The target is tRNA (cytidine(56)-2'-O)-methyltransferase from Methanocella arvoryzae.

Target sequence: MQDIVILRLGHRPERDARVTTHVGLTARALGAKGMLLTTDDKSVAESIQRVAAAWGGDFWVRAGVSYRSEIRQWKEKGGFVVHLTMYGINLPGCLEQIQEQFKGRGVMIIVGAEKVPGDIYGLADYNVAVGNQPHSEIAALALFMDKLQEGKSLMHEFKGGELKIIPSEHGKSVVKNR

Starting nanobody, numbered sequentially rather than by an antibody scheme: QVQLQESGGGLVQPGSSLRLSCAASGFTFSDYNMHWVRQAPGKGPEWVSIIFDDGDLTNYATSVKGRFSISRDNPSKTLYLQMNSLRPEDSAVYYCARAGEEVSVSPPPLEWFPYRGQGTQVTVSS

Here is the predicted structure of the unmutated complex.
């Protein structure tokens, strides 16, 4: 499977800390390698990293990055860029093309907060709506990642965590890794 | 203040080539990605192409990919669009543009490009 990296744009620490944290946690749970955050918000990065330590995997977070530099580097390595926006082409109309790209190329998924740099619409290879209606960027990310991976996103294993859930039909079962 | 001045448009036949130019002033040109946007009569703006601030990466709308080539010369603060194999569908006013740094979820049609020139007319007809 090719790499999936999230680029979170427009995060405001005083307003978006919870949403941006859940963007990162959703990305991690669905098999992304990491999240880039243009705002230098170490608190959000640390919160996500603590979840990764507790529950396993090697998901990384880097705060305070330049979106121009990160997109340039991603494209230079042969990756492609998807921007999730309600103004984009609705996912059913572009999913097969994007899945075909993902067979040989890593994807950077741009998830914007309330405002984003206008350049993003031109920098993205695909501007994709998960429905052409306003709704949660977390829902957009989750649905997009699941469709991209054809349902396999729910089958990721998370190694090296302090805790592991044992699925239970009627309760909670967690074991500690010592 | 940001000033952008497009030139090089004209009336040409299908299959022809044109080179558009854009002179920039009032900002540090080499710090910004630059775009071409076009608008045909009765239609909303259509994004055409972007070039990175140092000129080494480009992207194009599907409708022009393979036919148009964007370039820039940072010392002369000039943006170019080489348009080859022109079609009647390419007829539009072409704008040199710099995008806004913060564009809201629900922008007006041109809020995406608050910095643009007066445009140059390209007409492709028999």
């Amino acid at each position: 499977m090719q790499d999936i990296v999230i680029l979170r744009l427009g995060h405001r620490p005083e307003r978006d800390a919870r949403v941006t944290t859940h963007v990162g946690l959703t990305a991690r749970a669905l098999g992304a390698k990491g999240m880039l955050l243009t705002t230098d918000d170490k608190s959000v990065a640390e919160s996500i990293q603590r979840v990764a330590a507790a529950w396993g995997g090697d998901f990384w977070v880097r705060a305070g990055v330049s979106y121009r530099s990160e997109i340039r580097q991603w494209k230079e390595k042969g990756g492609f860029v998807v921007h999730l926006t309600m103004y984009g082409i609705n996912l059913p109309g572009c999913l097969e093309q994007i899945q075909e790209q993902f067979k040989g190329r890593g994807v950077m998924i741009i998830v914007g907060a309330e405002k984003v740099p206008g350049d993003i619409y031109g920098l993205a290879d695909y501007n994709v709506a998960v429905g052409n209606q306003p709704h949660s960027e977390i829902a957009a990310l989750a649905l997009f990642m699941d469709k991209l991976q054809e349902g396999k996103s729910l089958m990721h294993e998370f190694k090296g965590g302090e805790l592991k859930i044992i699925p239970s039909e009627h309760g909670k079962s967690v074991v500690k890794n010592r | 203040q940001v000033q952008l001045q497009e030139s090089g448009g004209g009336l040409v036949q299908p299959g022809s080539s044109l080179r558009l130019s854009c002179a920039a002033s009032g900002f540090t040109f080499s710090d910004y990605n630059m775009h071409w946007v076009r608008q045909a009569p009765g239609k909303g703006p259509e994004w055409v192409s972007i070039i990175f601030d140092d000129g080494d990466l480009t992207n194009y709308a599907t409708s022009v990919k393979g036919r148009f080539s964007i370039s820039r010369d940072n010392p002369s603060k000039t943006l170019y669009l080489q348009m080859n194999s022109l079609r009647p569908e390419d007829s539009a006013v072409y704008y040199c543009a710099r995008a806004g740094e913060e564009v809201s979820v629900s922008p007006p049609p041109l809020e995406w490009f608050p910095y643009r020139g007066q445009g140059t007319q390209v007409t492709v007809s028999s």

All structures and outcomes described here are computed predictions, and none is an experimental measurement.

The first candidate makes three edits in the binder's CDR3: G100P, P107A and W112Y. G100 shares a backbone hydrogen bond with target G118, and P107 rests on target Y87. W112 lies against target G118 and Y121 and hydrogen-bonds to the G118 backbone. The candidate is predicted to bind better and becomes the parent sequence. P100 keeps the backbone bond, A107 bonds through its backbone to target Y87, and Y112 has no consistent partner. Replacing P107 frees a backbone NH, which may help, but no edit can be credited alone.

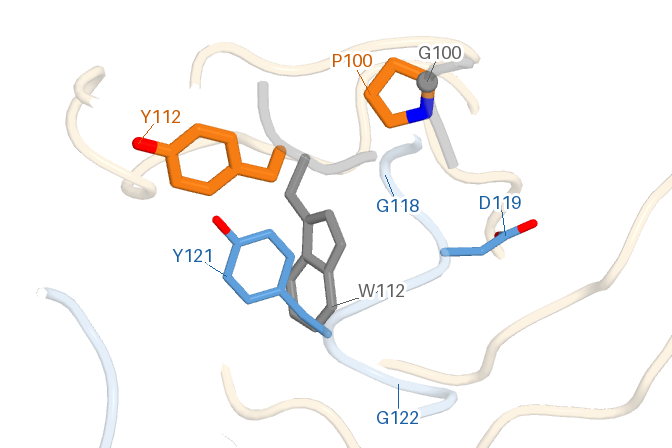
G100P and W112Y near target G118, D119 and Y121, with old side chains in gray, new ones in orange and target residues in blue. Here and below, any dashes link polar atoms that lie close in one sampled model; the text goes by what most predictions agree on, which may be fewer bonds.

Next come A99P, V103Y and S106G. A99 sits against target G118 and D119, V103 pairs its backbone with target V116 and touches G118, and the S106 backbone bonds to target Y87. The calculation strongly disfavors this set, so the parent sequence stays. The binder cannot be placed reliably on the target, leaving no contacts to explain the drop.

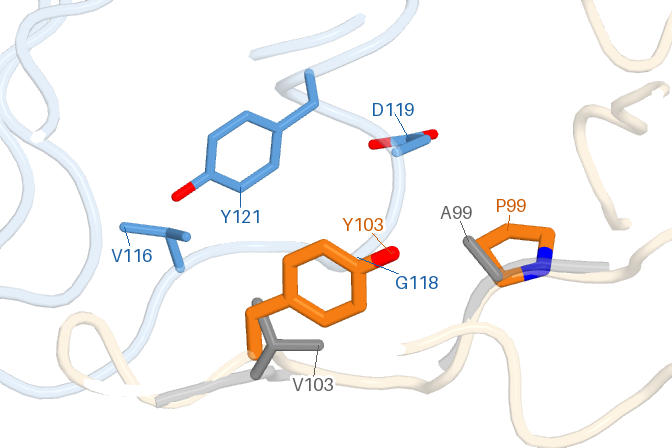
V103Y and A99P with target V116, G118, D119 and Y121.

N33H, A99R and S106Q change two neighbors of target D119, the hydrogen-bonded N33 and the closely packed A99, along with the serine that bonds to target Y87. This candidate scores far below the parent sequence and is dropped. Its modelled position is too uncertain to interpret, though larger side chains could plausibly crowd target D119.

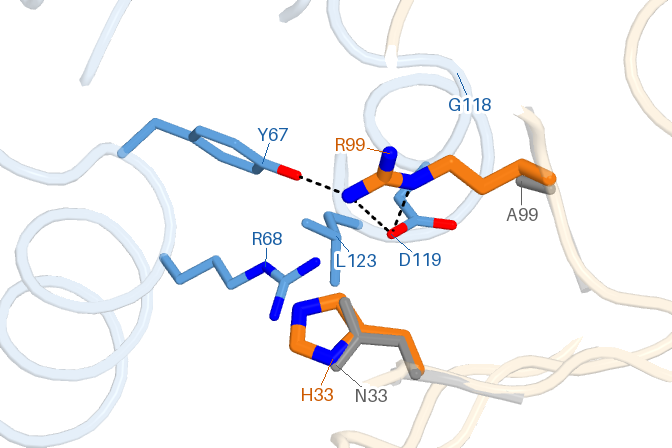
A99R and N33H with target R68, G118, D119 and L123.

Another candidate combines D31K and N33M in CDR1 with D56S in CDR2. D31 has no regular contact, N33 hydrogen-bonds to target D119, and D56 forms a salt bridge with target R72. Together the edits are expected to help, and all three enter the parent sequence. M33 packs against target R68, D119 and L123, while K31 and S56 only graze target R68 and R72, respectively. Binder F52 and D53 also gain contacts with R68. A hydrophobic side chain at 33 may fill the space between the target's leucine and arginine better than asparagine does, although N33M is not tested alone.

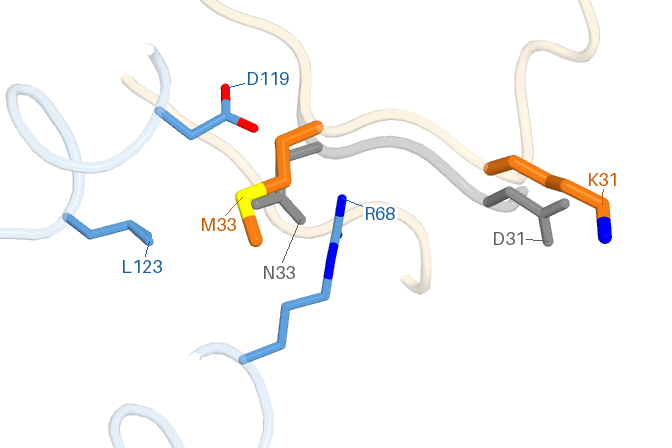
N33M and D31K with target R68, D119 and L123.

M33L and Y112W follow. M33 contacts target R68, D119 and L123, and in the current parent sequence Y112 touches target Y121 and bonds to the G118 backbone. The pair scores level with the parent sequence and is not kept. L33 reaches the same three residues, suggesting that either aliphatic side chain fits. W112 makes no lasting contact, at no evident cost.

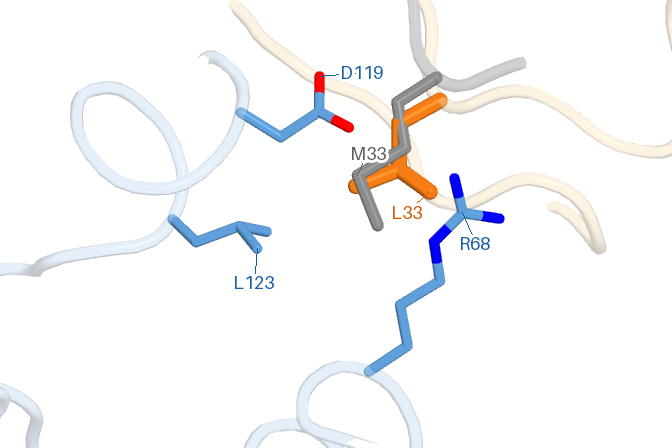
M33L with target R68, D119 and L123.

The next edits are H35N, V105H and P108V. H35 hydrogen-bonds to target D119, and P108 brushes target Y87. V105 lies along the target loop at G112, E114, K115 and V116, pairing its backbone with E114. Predicted binding is worse, and the parent sequence stands. H105 keeps the backbone pairing, but N35 hardly reaches target D119 and V108 has no stable contact. Losing the histidine's hydrogen bond is a plausible cause, though the other edits may contribute.

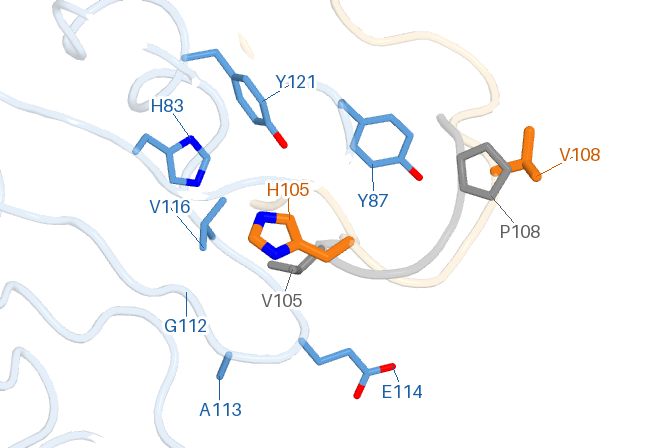
V105H and P108V with target Y87, G112, E114 and V116.

M33L is then paired with P100G. The methionine lies among target R68, D119 and L123, and the proline's backbone bonds to target G118. The calculation has no real preference, so neither edit is adopted. Both new residues reproduce the old contacts, as might be expected at position 100, where the bond needs only main-chain atoms.

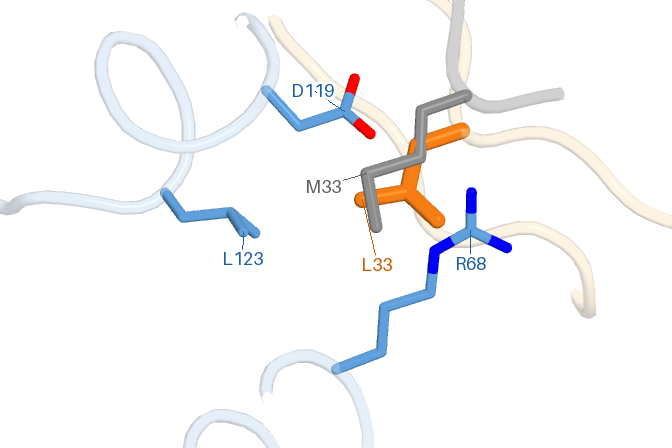
M33L beside target R68, D119 and L123.

V103K and Y112V alter two residues near target G118. V103 touches it and pairs with the backbone of target V116, while Y112 bonds to it and leans on target Y121. These edits are expected to hurt and are set aside. K103 reaches Y121 but loses the backbone pairing, V112 falls out of contact, and binder V105 loses packing against target K115 and V116. A long charged side chain may disturb how CDR3 lies on this loop, and valine may be too short to replace the ring.

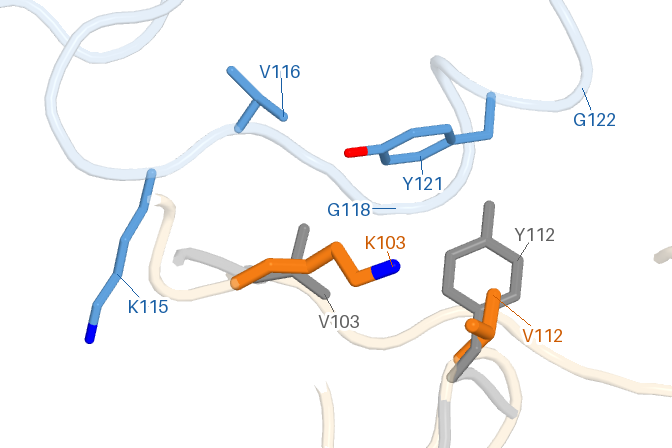
V103K and Y112V with target V116, G118 and Y121.

K31E, V105A and Y112W come together. K31 is at the edge of target R68, V105 covers the target loop around E114, and Y112 contacts target G118 and Y121. Predicted binding is about the same, and the parent sequence is retained. E31 stays peripheral, W112 rests on target Y121, and A105 keeps only the backbone bond to target E114. Neither the charge at 31 nor the bulk at 105 appears essential.

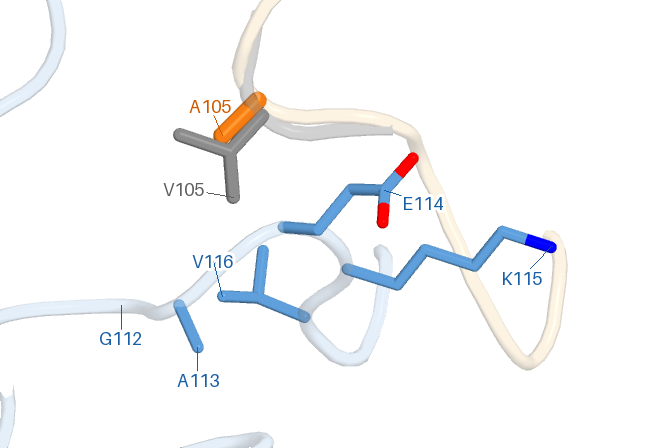
V105A with target residues G112 through V116.

In the candidate with L57W, P108F and Y112I, the outgoing leucine touches target K75, the proline skims target Y87, and the tyrosine contacts target G118 and Y121. It scores below the parent sequence and goes no further. W57 adds a contact with target L123, I112 still touches target Y121, and F108 finds no regular partner. Meanwhile binder F52 loses L123, and binder N59 loses its bonds to the backbone of target G122 and A124. The tryptophan may gain its contact by displacing its CDR2 neighbors, although losing the ring at 112 could also matter.

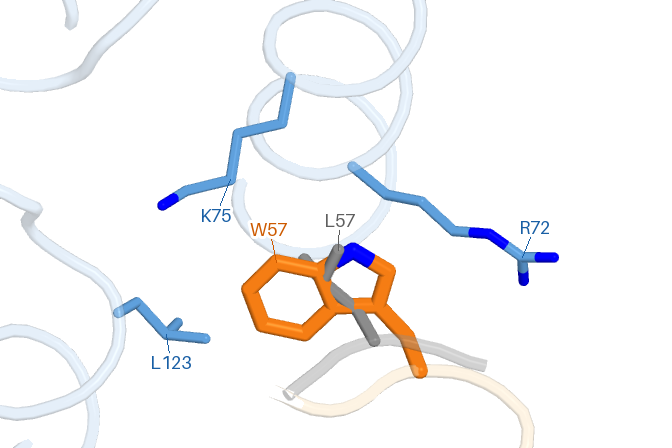
L57W with target R72, K75 and L123.

P100G and V105A are now combined. P100 bonds to the backbone of target G118, and V105 bonds to that of target E114 while packing along the surrounding loop. The calculation slightly favors this candidate, which becomes the parent sequence. Both backbone bonds persist, and A105 touches target V116. Binder W47 and P109 gain contacts with target Y121, and binder Y112 with V116. Smaller residues may let CDR3 settle closer, but the gain is small, and each edit has also appeared in a neutral candidate.

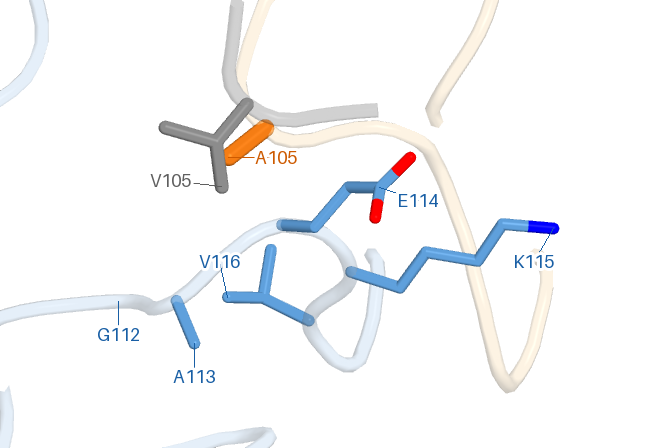
V105A beside target E114, K115 and V116.

H35L and V103W replace the histidine that hydrogen-bonds to target D119 and the valine whose backbone pairs with target V116. The candidate is predicted to bind far worse and is discarded. No dependable model of the complex emerges, so any reason rests on chemistry alone: leucine's side chain cannot hydrogen-bond to aspartate, and tryptophan may be too large at 103.

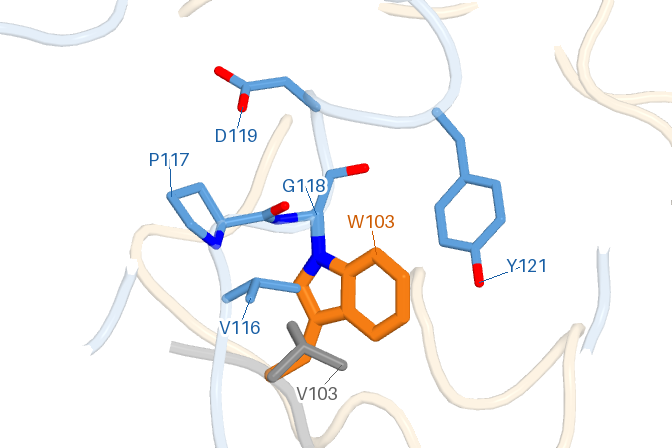
V103W with target V116, P117, G118 and Y121.

The next set is M33L, G100A and Y112W. M33 meets target R68, D119 and L123, G100 bonds to target G118, and Y112 covers target V116, G118 and Y121. The edits are expected to make little difference, and the parent sequence is unchanged. Each new residue keeps its predecessor's partners, suggesting that these positions accept conservative substitutions.

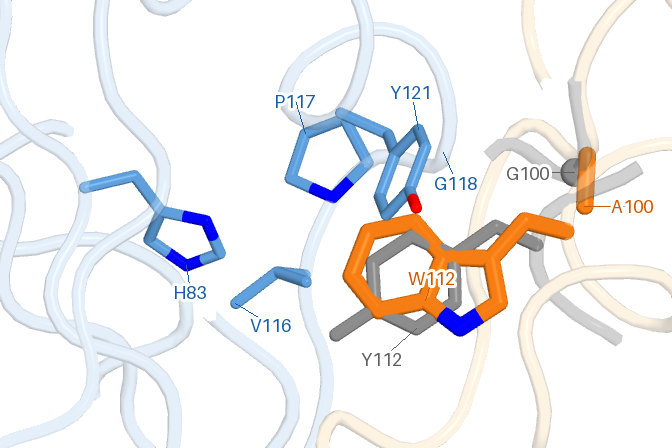
Y112W and G100A with target V116, G118 and Y121.

A99P, A107P and P109G rearrange the prolines of CDR3. A99 abuts target G118 and D119, A107 lightly touches target Y87, and P109 packs against target Y87 and Y121. The result is strongly disfavored by the calculation and is not carried forward. P99 and P107 keep the old contacts, but G109 loses both tyrosines, and binder D54 and S56 lose their bonds to target R72. Lost proline packing and altered backbone constraints may shift the whole binder.

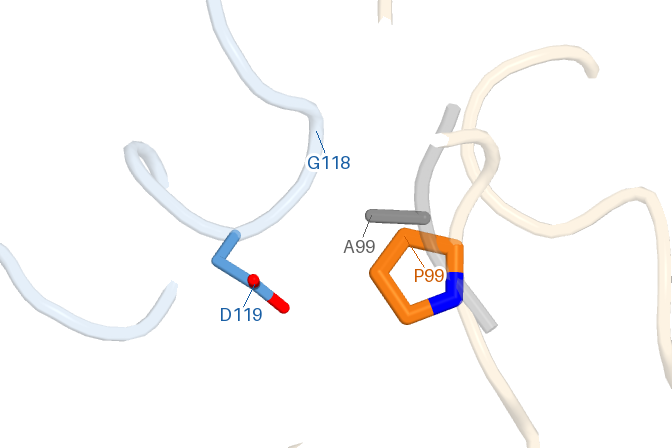
A99P with target G118 and D119.

M33F, A99P and V103Y each add bulk. M33 touches target R68, D119 and L123, A99 touches target G118 and D119, and V103 pairs with the backbone of target V116. This candidate scores far below the parent sequence, which remains in place. All three positions keep their partners, and Y103 adds target P117, G118 and Y121. However, binder G100 loses its backbone bond to G118, and binder S56 its bond to target R72. The added packing may come at the expense of loop geometry, and proline at 99 is a suspect because every candidate carrying it falls sharply.

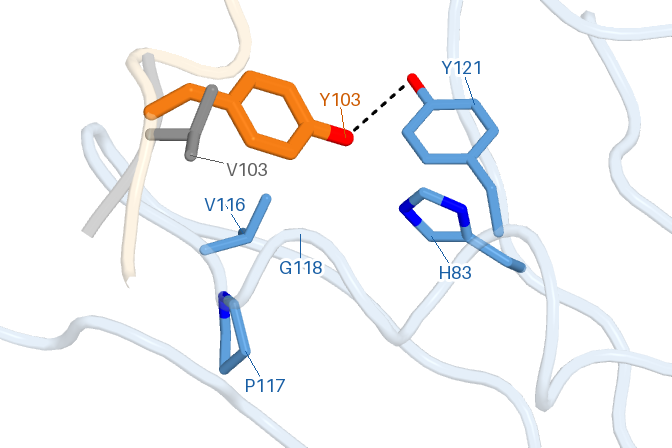
V103Y with target V116, P117, G118 and Y121.

The best design overall is the candidate made by P100G and V105A, which is predicted to bind far better than the start and has a confidently modelled interface. With position 100 back to glycine, its net edits are D31K, N33M, D56S, V105A, P107A and W112Y.

Final sequence: QVQLQESGGGLVQPGSSLRLSCAASGFTFSKYMMHWVRQAPGKGPEWVSIIFDDGSLTNYATSVKGRFSISRDNPSKTLYLQMNSLRPEDSAVYYCARAGEEVSASAPPLEYFPYRGQGTQVTVSS

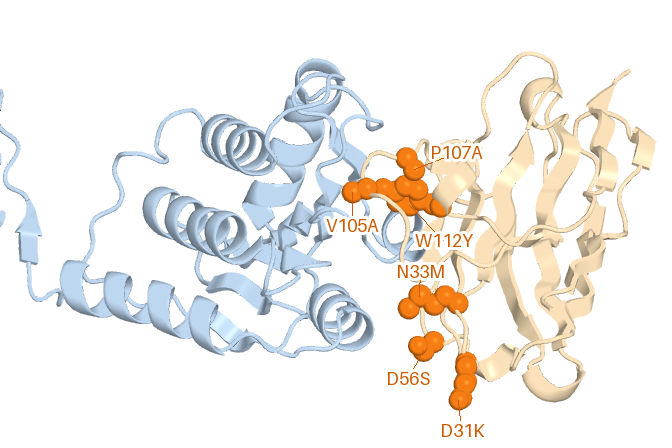
The final complex, with the target in pale blue, the binder in pale orange and side chains that differ from the start as orange spheres.

Against this target, the predictions favor a CDR3 that follows the stretch from E114 to G118 through backbone hydrogen bonds at binder positions 100, 103 and 105. Compact side chains suit this region: alanine at 99, glycine, alanine or proline at 100, valine at 103, and alanine or valine at 105. Prolines at 108 and 109 cover target Y87, and tyrosine or tryptophan at 112 covers target Y121.

In CDR1, the predictions favor histidine at 35 to hydrogen-bond with target D119, and methionine or leucine at 33 to pack between target R68 and L123. In CDR2, the acidic D53 and D54 meet the target's R68 and R72 patch, the hydrophobic I50 and F52 lie on target L123, and N59 bonds to the neighboring target backbone, though these five positions are never varied.

The edits to avoid, all judged only in combination, are proline or arginine at 99, aromatic residues or lysine at 103, loss of H35 or of the prolines at 108 and 109, tryptophan at 57, and valine or isoleucine at 112. Extra contacts from a large side chain are not expected to help when existing backbone hydrogen bonds are lost in exchange.